Side-chain chemistry at a nanobody interface with rat embigin

A surface of strands and loops that mixes hydrophobic and charged groups poses a double problem: a binder must cover the former without leaving the latter buried and unpaired. The target here was an Ig-like domain of rat embigin, and the binder a nanobody. All structures and outcomes reflect a prediction model's assessment, and none was measured in a laboratory.

Target sequence: EQTRVSEQNITLERPSHLELECTFTATEDVMSMNVTWKKDDALLETTDGFNTTKMGDTLYSQYRFTVFNSKQMGKYSCFLGEELRGTFNIRVPK

Starting nanobody: QVQLVESGGGLVQPGGSLRLSCAASGFTISNYLMAWFRQAPGKEREGVSWLNGRYGIRTYVDSVKDRFTISRHNANNTVYLQMNMLKPEDTAIYYCAARSDLTISDSNTNFDYWGQGTQVTVSS

Folding the sequences together gives this model.
């Protein structure tokens, strides 16, 4: 599987409820691995915002914020095991 | 020709649920910022939920968070809005819209394509 990982600059115009999502092909190997999320290379805790769901042959991992504001701006990344699978640079005005 | 066709509106009691559909043709939804807007009588049209089709980013305004869920089905080129715990203040015409510029994931402006709207009425 070749997942292209690119740094994407994403802007929100206002603080808002935000959901980030990474997807993976749901192979037997993938289903045995942990999905983790990091902010600026620091591990994010699994909270009510973290969810992993399988639909068909696709595994979805979501990280949710009740209110995403400027104090939370930064680089968010999802990992399958230790492999980087997605990156989001998110900005929002103060 | 680009077309967005909404369906699924109707009359529902408070606390009820509806699922709106937006079938898109003439473009691929995964390349667009897809959004649901609503316009209540006497009010300005406002965005309520957005789906950045390229990056899988979803946003919601506070008034609908935890009650509305935006989703998509790429094979059918369709976006959905699942509306739960509906309130009278959700009464509006709901519009599906698409914006080709993906750099702002919750924009209220510069949408290229609009559907005709579907009426949602929440009353006892």
């Amino acid at each position: 599987e070749q997942t292209r990982v690119s740094e994407q600059n994403i802007t929100l115009e206002r603080p808002s409820h935000l959901e980030l999502e990474c997807t993976f092909t749901a192979t037997e190997d993938v289903m045995s691995m942990n999905v983790t999320w990091k902010k600026d290379d620091a591990l994010l805790e699994t909270t009510d915002g973290f969810n992993t769901t399988k639909m068909g042959d696709t595994l979805y991992s979501q990280y949710r914020f009740t209110v995403f504001n400027s104090k939370q701006m930064g680089k968010y990344s999802c990992f399958l095991g230790e492999e980087l699978r997605g990156t989001f640079n998110i900005r929002v005005p103060k | 020709q680009v077309q967005l066709v909404e369906s699924g509106g109707g009359l529902v009691q408070p606390g009820g649920s509806l699922r709106l559909s937006c079938a898109a043709s003439g473009f691929t939804i995964s390349n667009y910022l897809m959004a649901w807007f609503r316009q209540a009588p006497g009010k300005e049209r406002e965005g309520v939920s957005w789906l950045n089709g390229r990056y899988g980013i979803r946003t919601y305004v506070d008034s609908v968070k935890d009650r509305f869920t935006i989703s998509r089905h790429n094979a059918n080129n369709t976006v959905y809005l699942q509306m739960n715990m509906l309130k009278p203040e959700d009464t509006a015409i709901y519009y599906c819209a698409a914006r080709s510029d993906l750099t702002i994931s919750d924009s209220n402006t510069n949408f290229d394509y609009w559907g005709q709207g579907t009426q949602v009425t929440v009353s006892s």

Residues are numbered sequentially along each chain, not by an antibody scheme. Initially, the binder's CDR2 lay along target strands bearing Ile10, Leu18, Glu19 and Glu21, while CDR3 met the loop containing target Glu13 and Arg14. Each trial mutated the best design so far, termed the parent, and was compared with it.

The first trial changed Arg58 to Lys in CDR2, where arginine formed a backbone hydrogen bond with target Glu19 and a salt bridge with Glu21. The variant was predicted to lose affinity and was discarded. Lysine kept the backbone bond but not the bridge, perhaps because its shorter side chain reached Glu21 less easily.

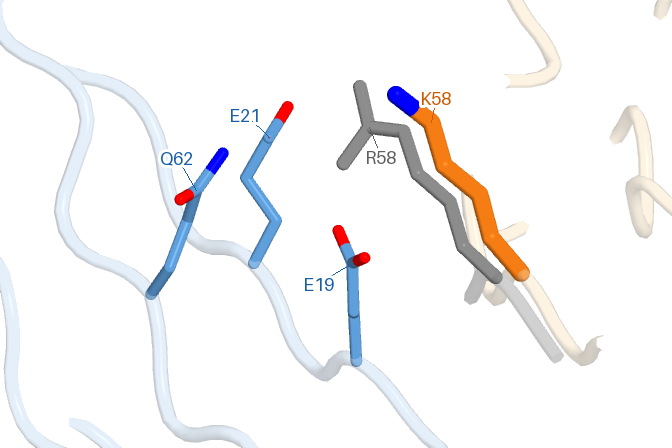
Arg58 to Lys beside target Glu19 and Glu21, with the old side chain gray, the new one orange and target residues blue. These views use one predicted model apiece and draw its polar contacts as dashes; the description keeps to bonds found in a majority of the models.

Next came Ile57 to Thr, at a CDR2 position resting against target Ile10, Leu20 and Phe88. The modelled interaction gained strength, and this variant became the parent. Threonine touched target Ile10 and Leu18, while binder Asp106 acquired a hydrogen bond to target Ser16. The gain may have reflected a resettling of the interface more than threonine itself.

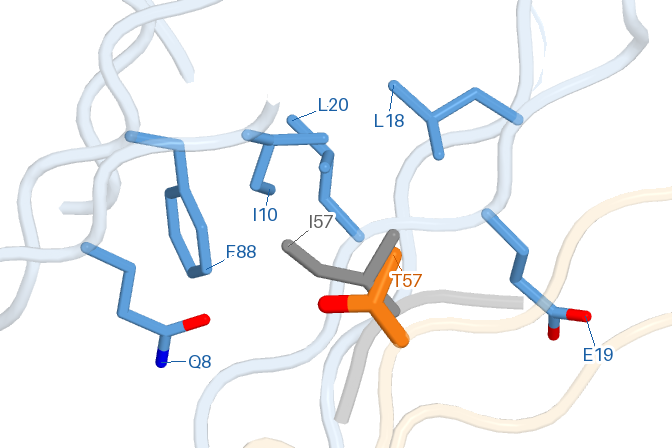
Ile57 to Thr near target Ile10, Leu18, Leu20 and Phe88.

In CDR3, Ile104 to Pro replaced a residue lying against target Thr11 and Glu13. In the model, this appeared to leave the binder far worse at binding. Proline kept those contacts and added Leu12, but binder Asp106 no longer packed against target Arg14. Proline restricts the backbone and lacks an amide hydrogen, either of which could have disturbed the loop.

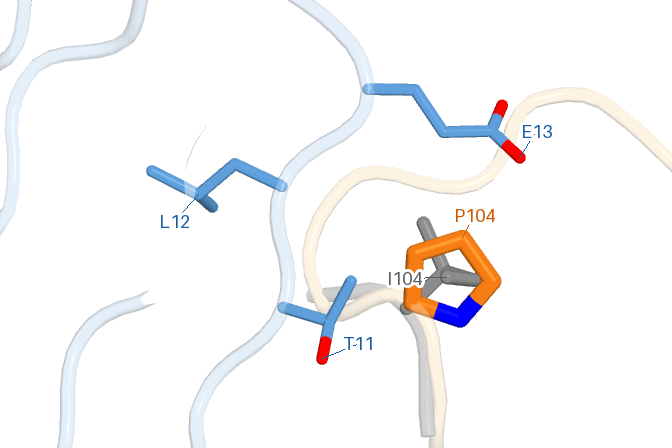
Ile104 to Pro beside target Thr11, Leu12 and Glu13.

The fourth trial combined Tyr55 to Phe with Thr59 to Ile in CDR2. Tyrosine had leaned on target Gln8, and threonine had only grazed Leu12, Ser16, His17 and Leu18. The variant gained predicted affinity and became the parent. Phenylalanine stayed on Gln8, and isoleucine settled against Leu18. Better hydrophobic burial was a plausible cause, although neither mutation could be credited separately.

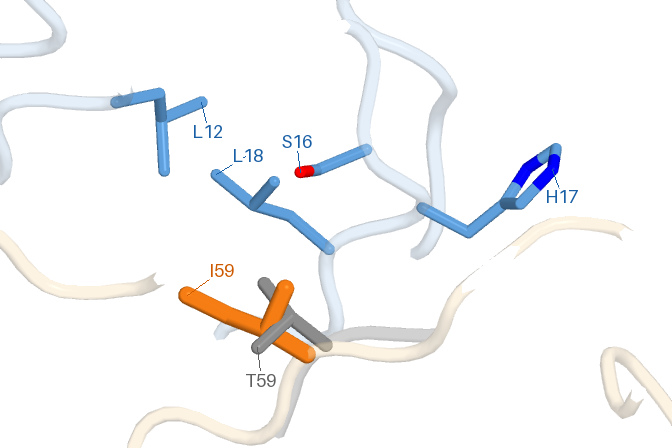
Thr59 to Ile among target Leu12, Ser16, His17 and Leu18.

Phe55 to Asp was then paired with Asp106 to Phe. Phe55 had contacted target Gln8, while Asp106, in CDR3, lay against Leu12 and Glu13, hydrogen-bonded to Ser16 and the loop backbone, and formed a salt bridge with Arg14. The computed interaction lost much of its strength. The binder docked differently, with Phe106 on target Ile10, Leu18, Leu20 and Phe88, and Asp55 just brushing Arg14. The new hydrophobic contacts apparently did not compensate for those given up.

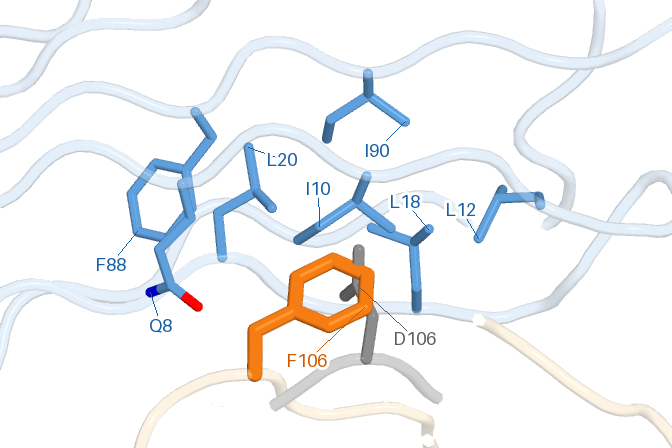
Asp106 to Phe near target Ile10, Leu18, Leu20 and Phe88, with the parent superimposed on the variant's pose.

The sixth trial introduced Gly56 to Tyr and Ile59 to Asn. Glycine had scarcely met target Glu19, whereas isoleucine packed against Leu18. Modelled binding became far worse, and no reliable pose emerged. Crowding by tyrosine or a polar amide facing leucine could each have contributed.

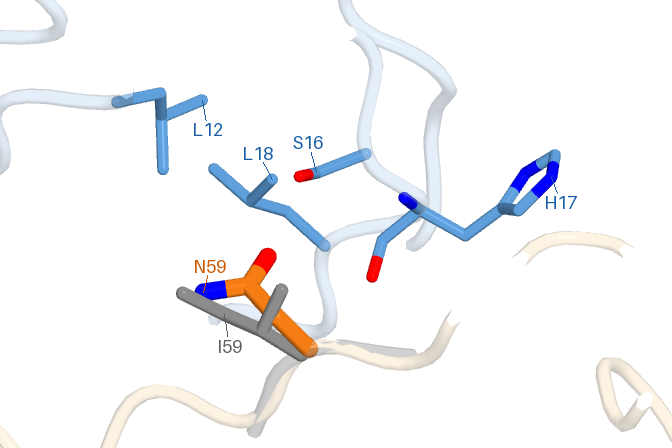
Ile59 to Asn near target Leu12 and Leu18, with the variant superimposed on the parent's pose.

Ile59 to Thr, together with Asp106 to Phe, altered the residues contacting target Leu18 and the Arg14 loop, respectively. The variant was predicted to lose much of its affinity and could not be placed with confidence. Since earlier parents had accommodated Thr59, suspicion fell mainly on the loss of aspartate.

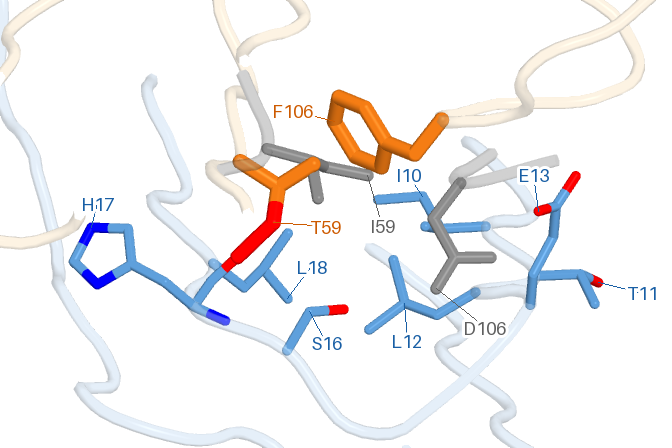
Asp106 to Phe and Ile59 to Thr near target Leu12, Glu13 and Leu18.

The eighth trial joined Thr57 to Val with Ser107 to Pro in CDR3. In this parent, threonine hydrogen-bonded to target Gln8 and touched Ile10, while serine lay at the fringe of Glu13 and Arg14. The predicted interaction was far weaker than the parent's. Valine covered Ile10, Leu20 and Phe88, but proline found no stable partner, and binder Asp106 lost its hold on target Leu12 and the Glu13 backbone. Proline may have distorted CDR3, although its effect was not isolated.

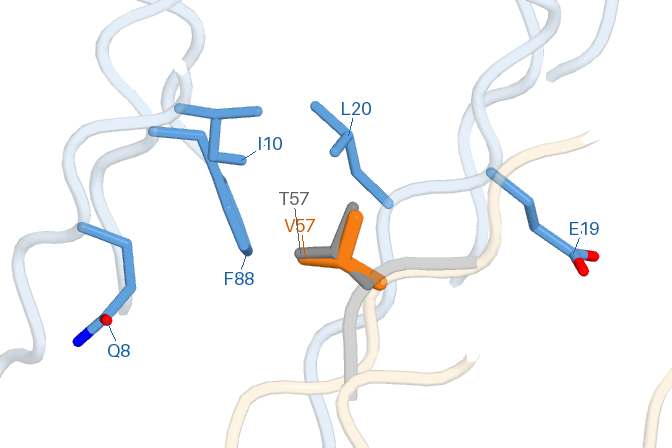
Thr57 to Val near target Gln8, Ile10, Leu20 and Phe88.

Thr57 to Ile then restored the starting residue at the position contacting target Gln8 and Ile10. In the model, the binder appeared no better or worse, and threonine was retained. Isoleucine exchanged the hydrogen bond for packing on Ile10, Leu20 and Phe88, apparently an even trade. Threonine's earlier advantage therefore seemed to depend on its surroundings.

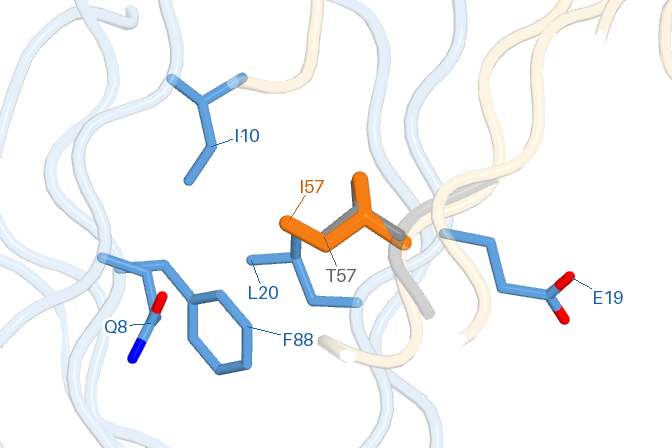
Thr57 to Ile near target Gln8, Ile10, Leu20 and Phe88.

Thr103 to Val changed a CDR3 residue in marginal contact with target Thr11. The variant kept about the same predicted affinity and was not adopted. Valine was equally peripheral, suggesting that the hydroxyl had contributed little.

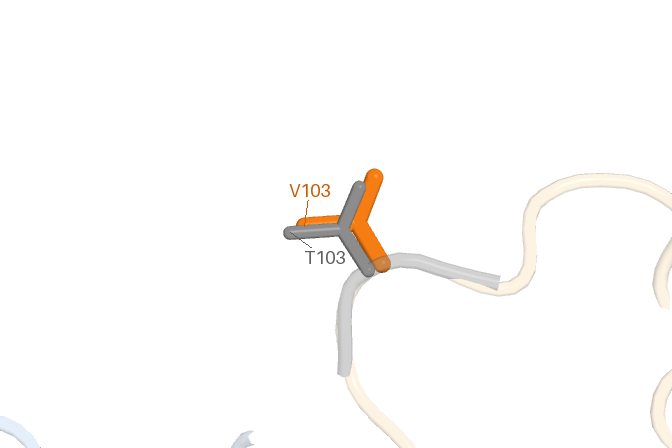
Thr103 to Val, with no target residue near enough to be drawn.

Arg58 to Pro replaced the residue that packed on target Glu19, bonded to its backbone and paired with Glu21. The modelled interaction weakened greatly. The Glu19 contacts survived, but the salt bridge disappeared, the pose shifted, and binder Ser105 lost its backbone bond to target Thr11. Backbone strain probably compounded the loss of charge.

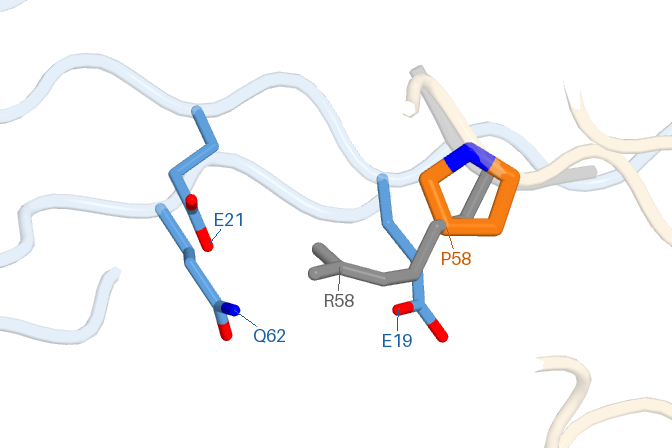
Arg58 to Pro beside target Glu19 and Glu21.

Phe55 to Asp was next tested alone, at the position resting on target Gln8. It appeared to leave the binder worse at binding in the model. Aspartate hydrogen-bonded to Gln8, while binder Thr57 lost its own bond to that residue. An aromatic face, as in tyrosine or phenylalanine, seemed to suit Gln8 better than a small charged group did.

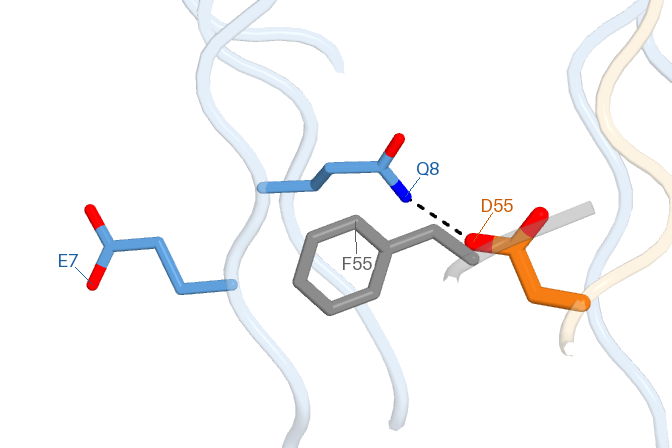
Phe55 to Asp beside target Glu7 and Gln8.

Arg58 to Ser shortened the side chain spanning target Glu19 and Glu21. The variant lost predicted affinity. Serine kept the backbone bond and added a hydrogen bond to Glu19, but a neutral hydroxyl was presumably a poor replacement for a cation between acidic residues.

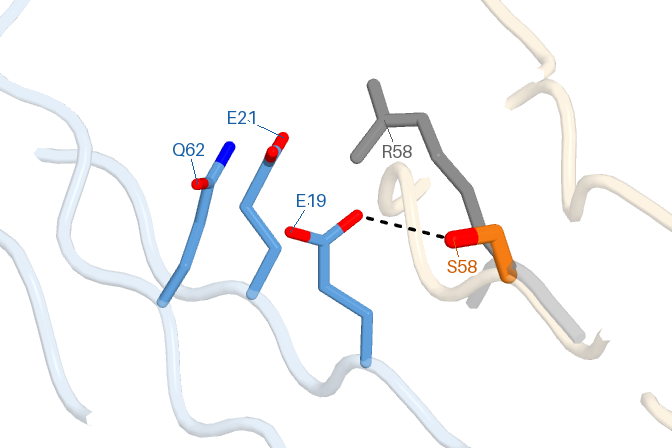
Arg58 to Ser beside target Glu19 and Glu21.

Arg58 to Lys was revisited alongside Asn108 to Gln in CDR3. Arginine had engaged target Glu19 and Glu21, and asparagine had only skirted Glu13 and Arg14. The computed interaction roughly kept its strength, and the parent was retained. Lysine now formed a salt bridge with Glu19, and glutamine packed against Arg14. Either contact, or the changed parent, might explain why lysine was tolerated here but not earlier.

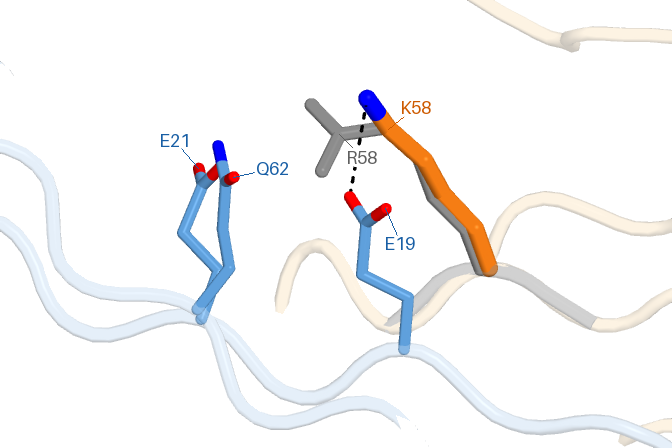
Arg58 to Lys beside target Glu19, Glu21 and Gln62.

Asp106 to Arg reversed the charge of the residue that paired with target Arg14 and hydrogen-bonded to the surrounding loop. In the model, this left the binder far worse at binding. Arginine bonded to the target Pro15 backbone and lay against Arg14, placing like charges together. Aspartate had itself been near the acidic Glu13, but its salt bridge and hydrogen bonds seemingly outweighed that cost.

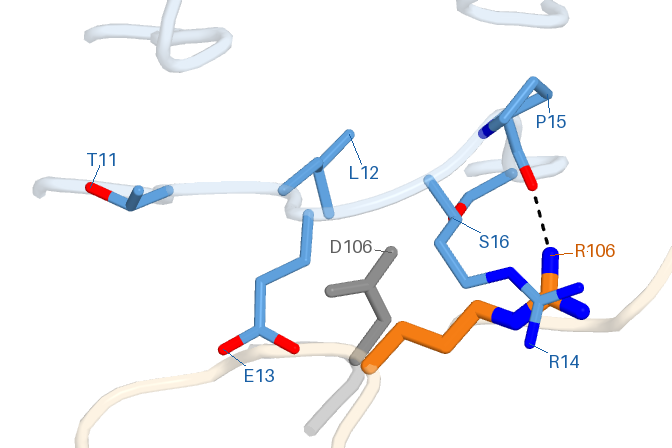
Asp106 to Arg beside target Glu13, Arg14, Pro15 and Ser16.

Thr103 to Arg was combined with Asp106 to Phe, changing the slight contact with target Thr11 and the polar network around Arg14. The variant's predicted affinity fell sharply. The binder took another pose, with Arg103 against target Glu19, Glu21 and Gln62, and Phe106 against Gln8, Ile10 and Phe88. No Phe106 variant had convincingly held the parent's pose, suggesting that aspartate helped to orient the binder.

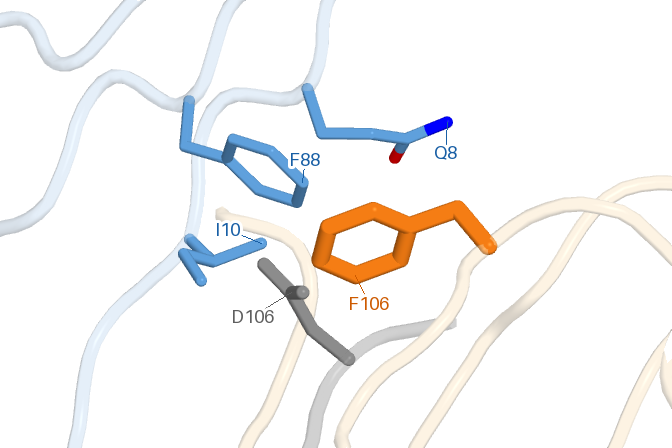
Asp106 to Phe near target Gln8, Ile10 and Phe88, with the parent superimposed on the variant's pose.

Ser107 to Arg lengthened a side chain that had hardly reached target Glu13 and Arg14. The modelled interaction gained strength over the parent, and the mutation was kept. Arginine packed against Glu13 and formed a salt bridge with it, while the binder's framework residues Glu46 and Gly47 engaged target Arg14. Complementing both charges of this loop probably accounted for the gain.

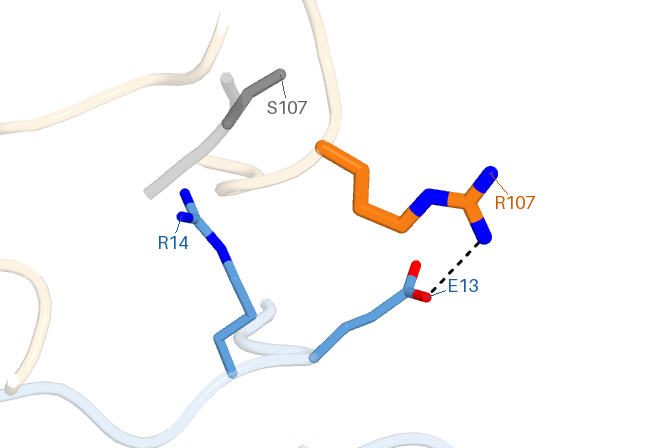
Ser107 to Arg beside target Glu13 and Arg14.

This variant, carrying Tyr55 to Phe, Ile57 to Thr, Thr59 to Ile and Ser107 to Arg, was the best overall. It had a confidently modelled interface and was predicted to bind far better than the starting nanobody.

Final nanobody: QVQLVESGGGLVQPGGSLRLSCAASGFTISNYLMAWFRQAPGKEREGVSWLNGRFGTRIYVDSVKDRFTISRHNANNTVYLQMNMLKPEDTAIYYCAARSDLTISDRNTNFDYWGQGTQVTVSS

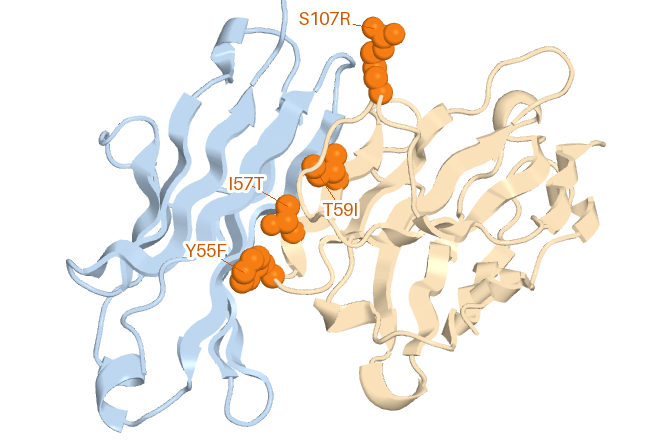
The final complex, with the target pale blue, the binder pale orange and side chains differing from the start as orange spheres.

Taken together, the predictions favored a binder that paired its backbone with the target strands at Thr11, His17 and Glu19 and matched the neighboring charges. In CDR3, they favored aspartate at position 106 for target Arg14 and its loop backbone, and arginine at 107 for Glu13. In CDR2, they favored a cation at 58, most dependably arginine, for target Glu19 and Glu21, and an aromatic residue at 55 against Gln8. Isoleucine at 59 appeared to suit target Leu18, although it was never introduced alone. Position 57 accepted threonine or isoleucine, and 103 threonine or valine. The predictions disfavored aspartate at 55, serine at 58, an aromatic or positive residue at 106, and proline at 58, 104 and possibly 107.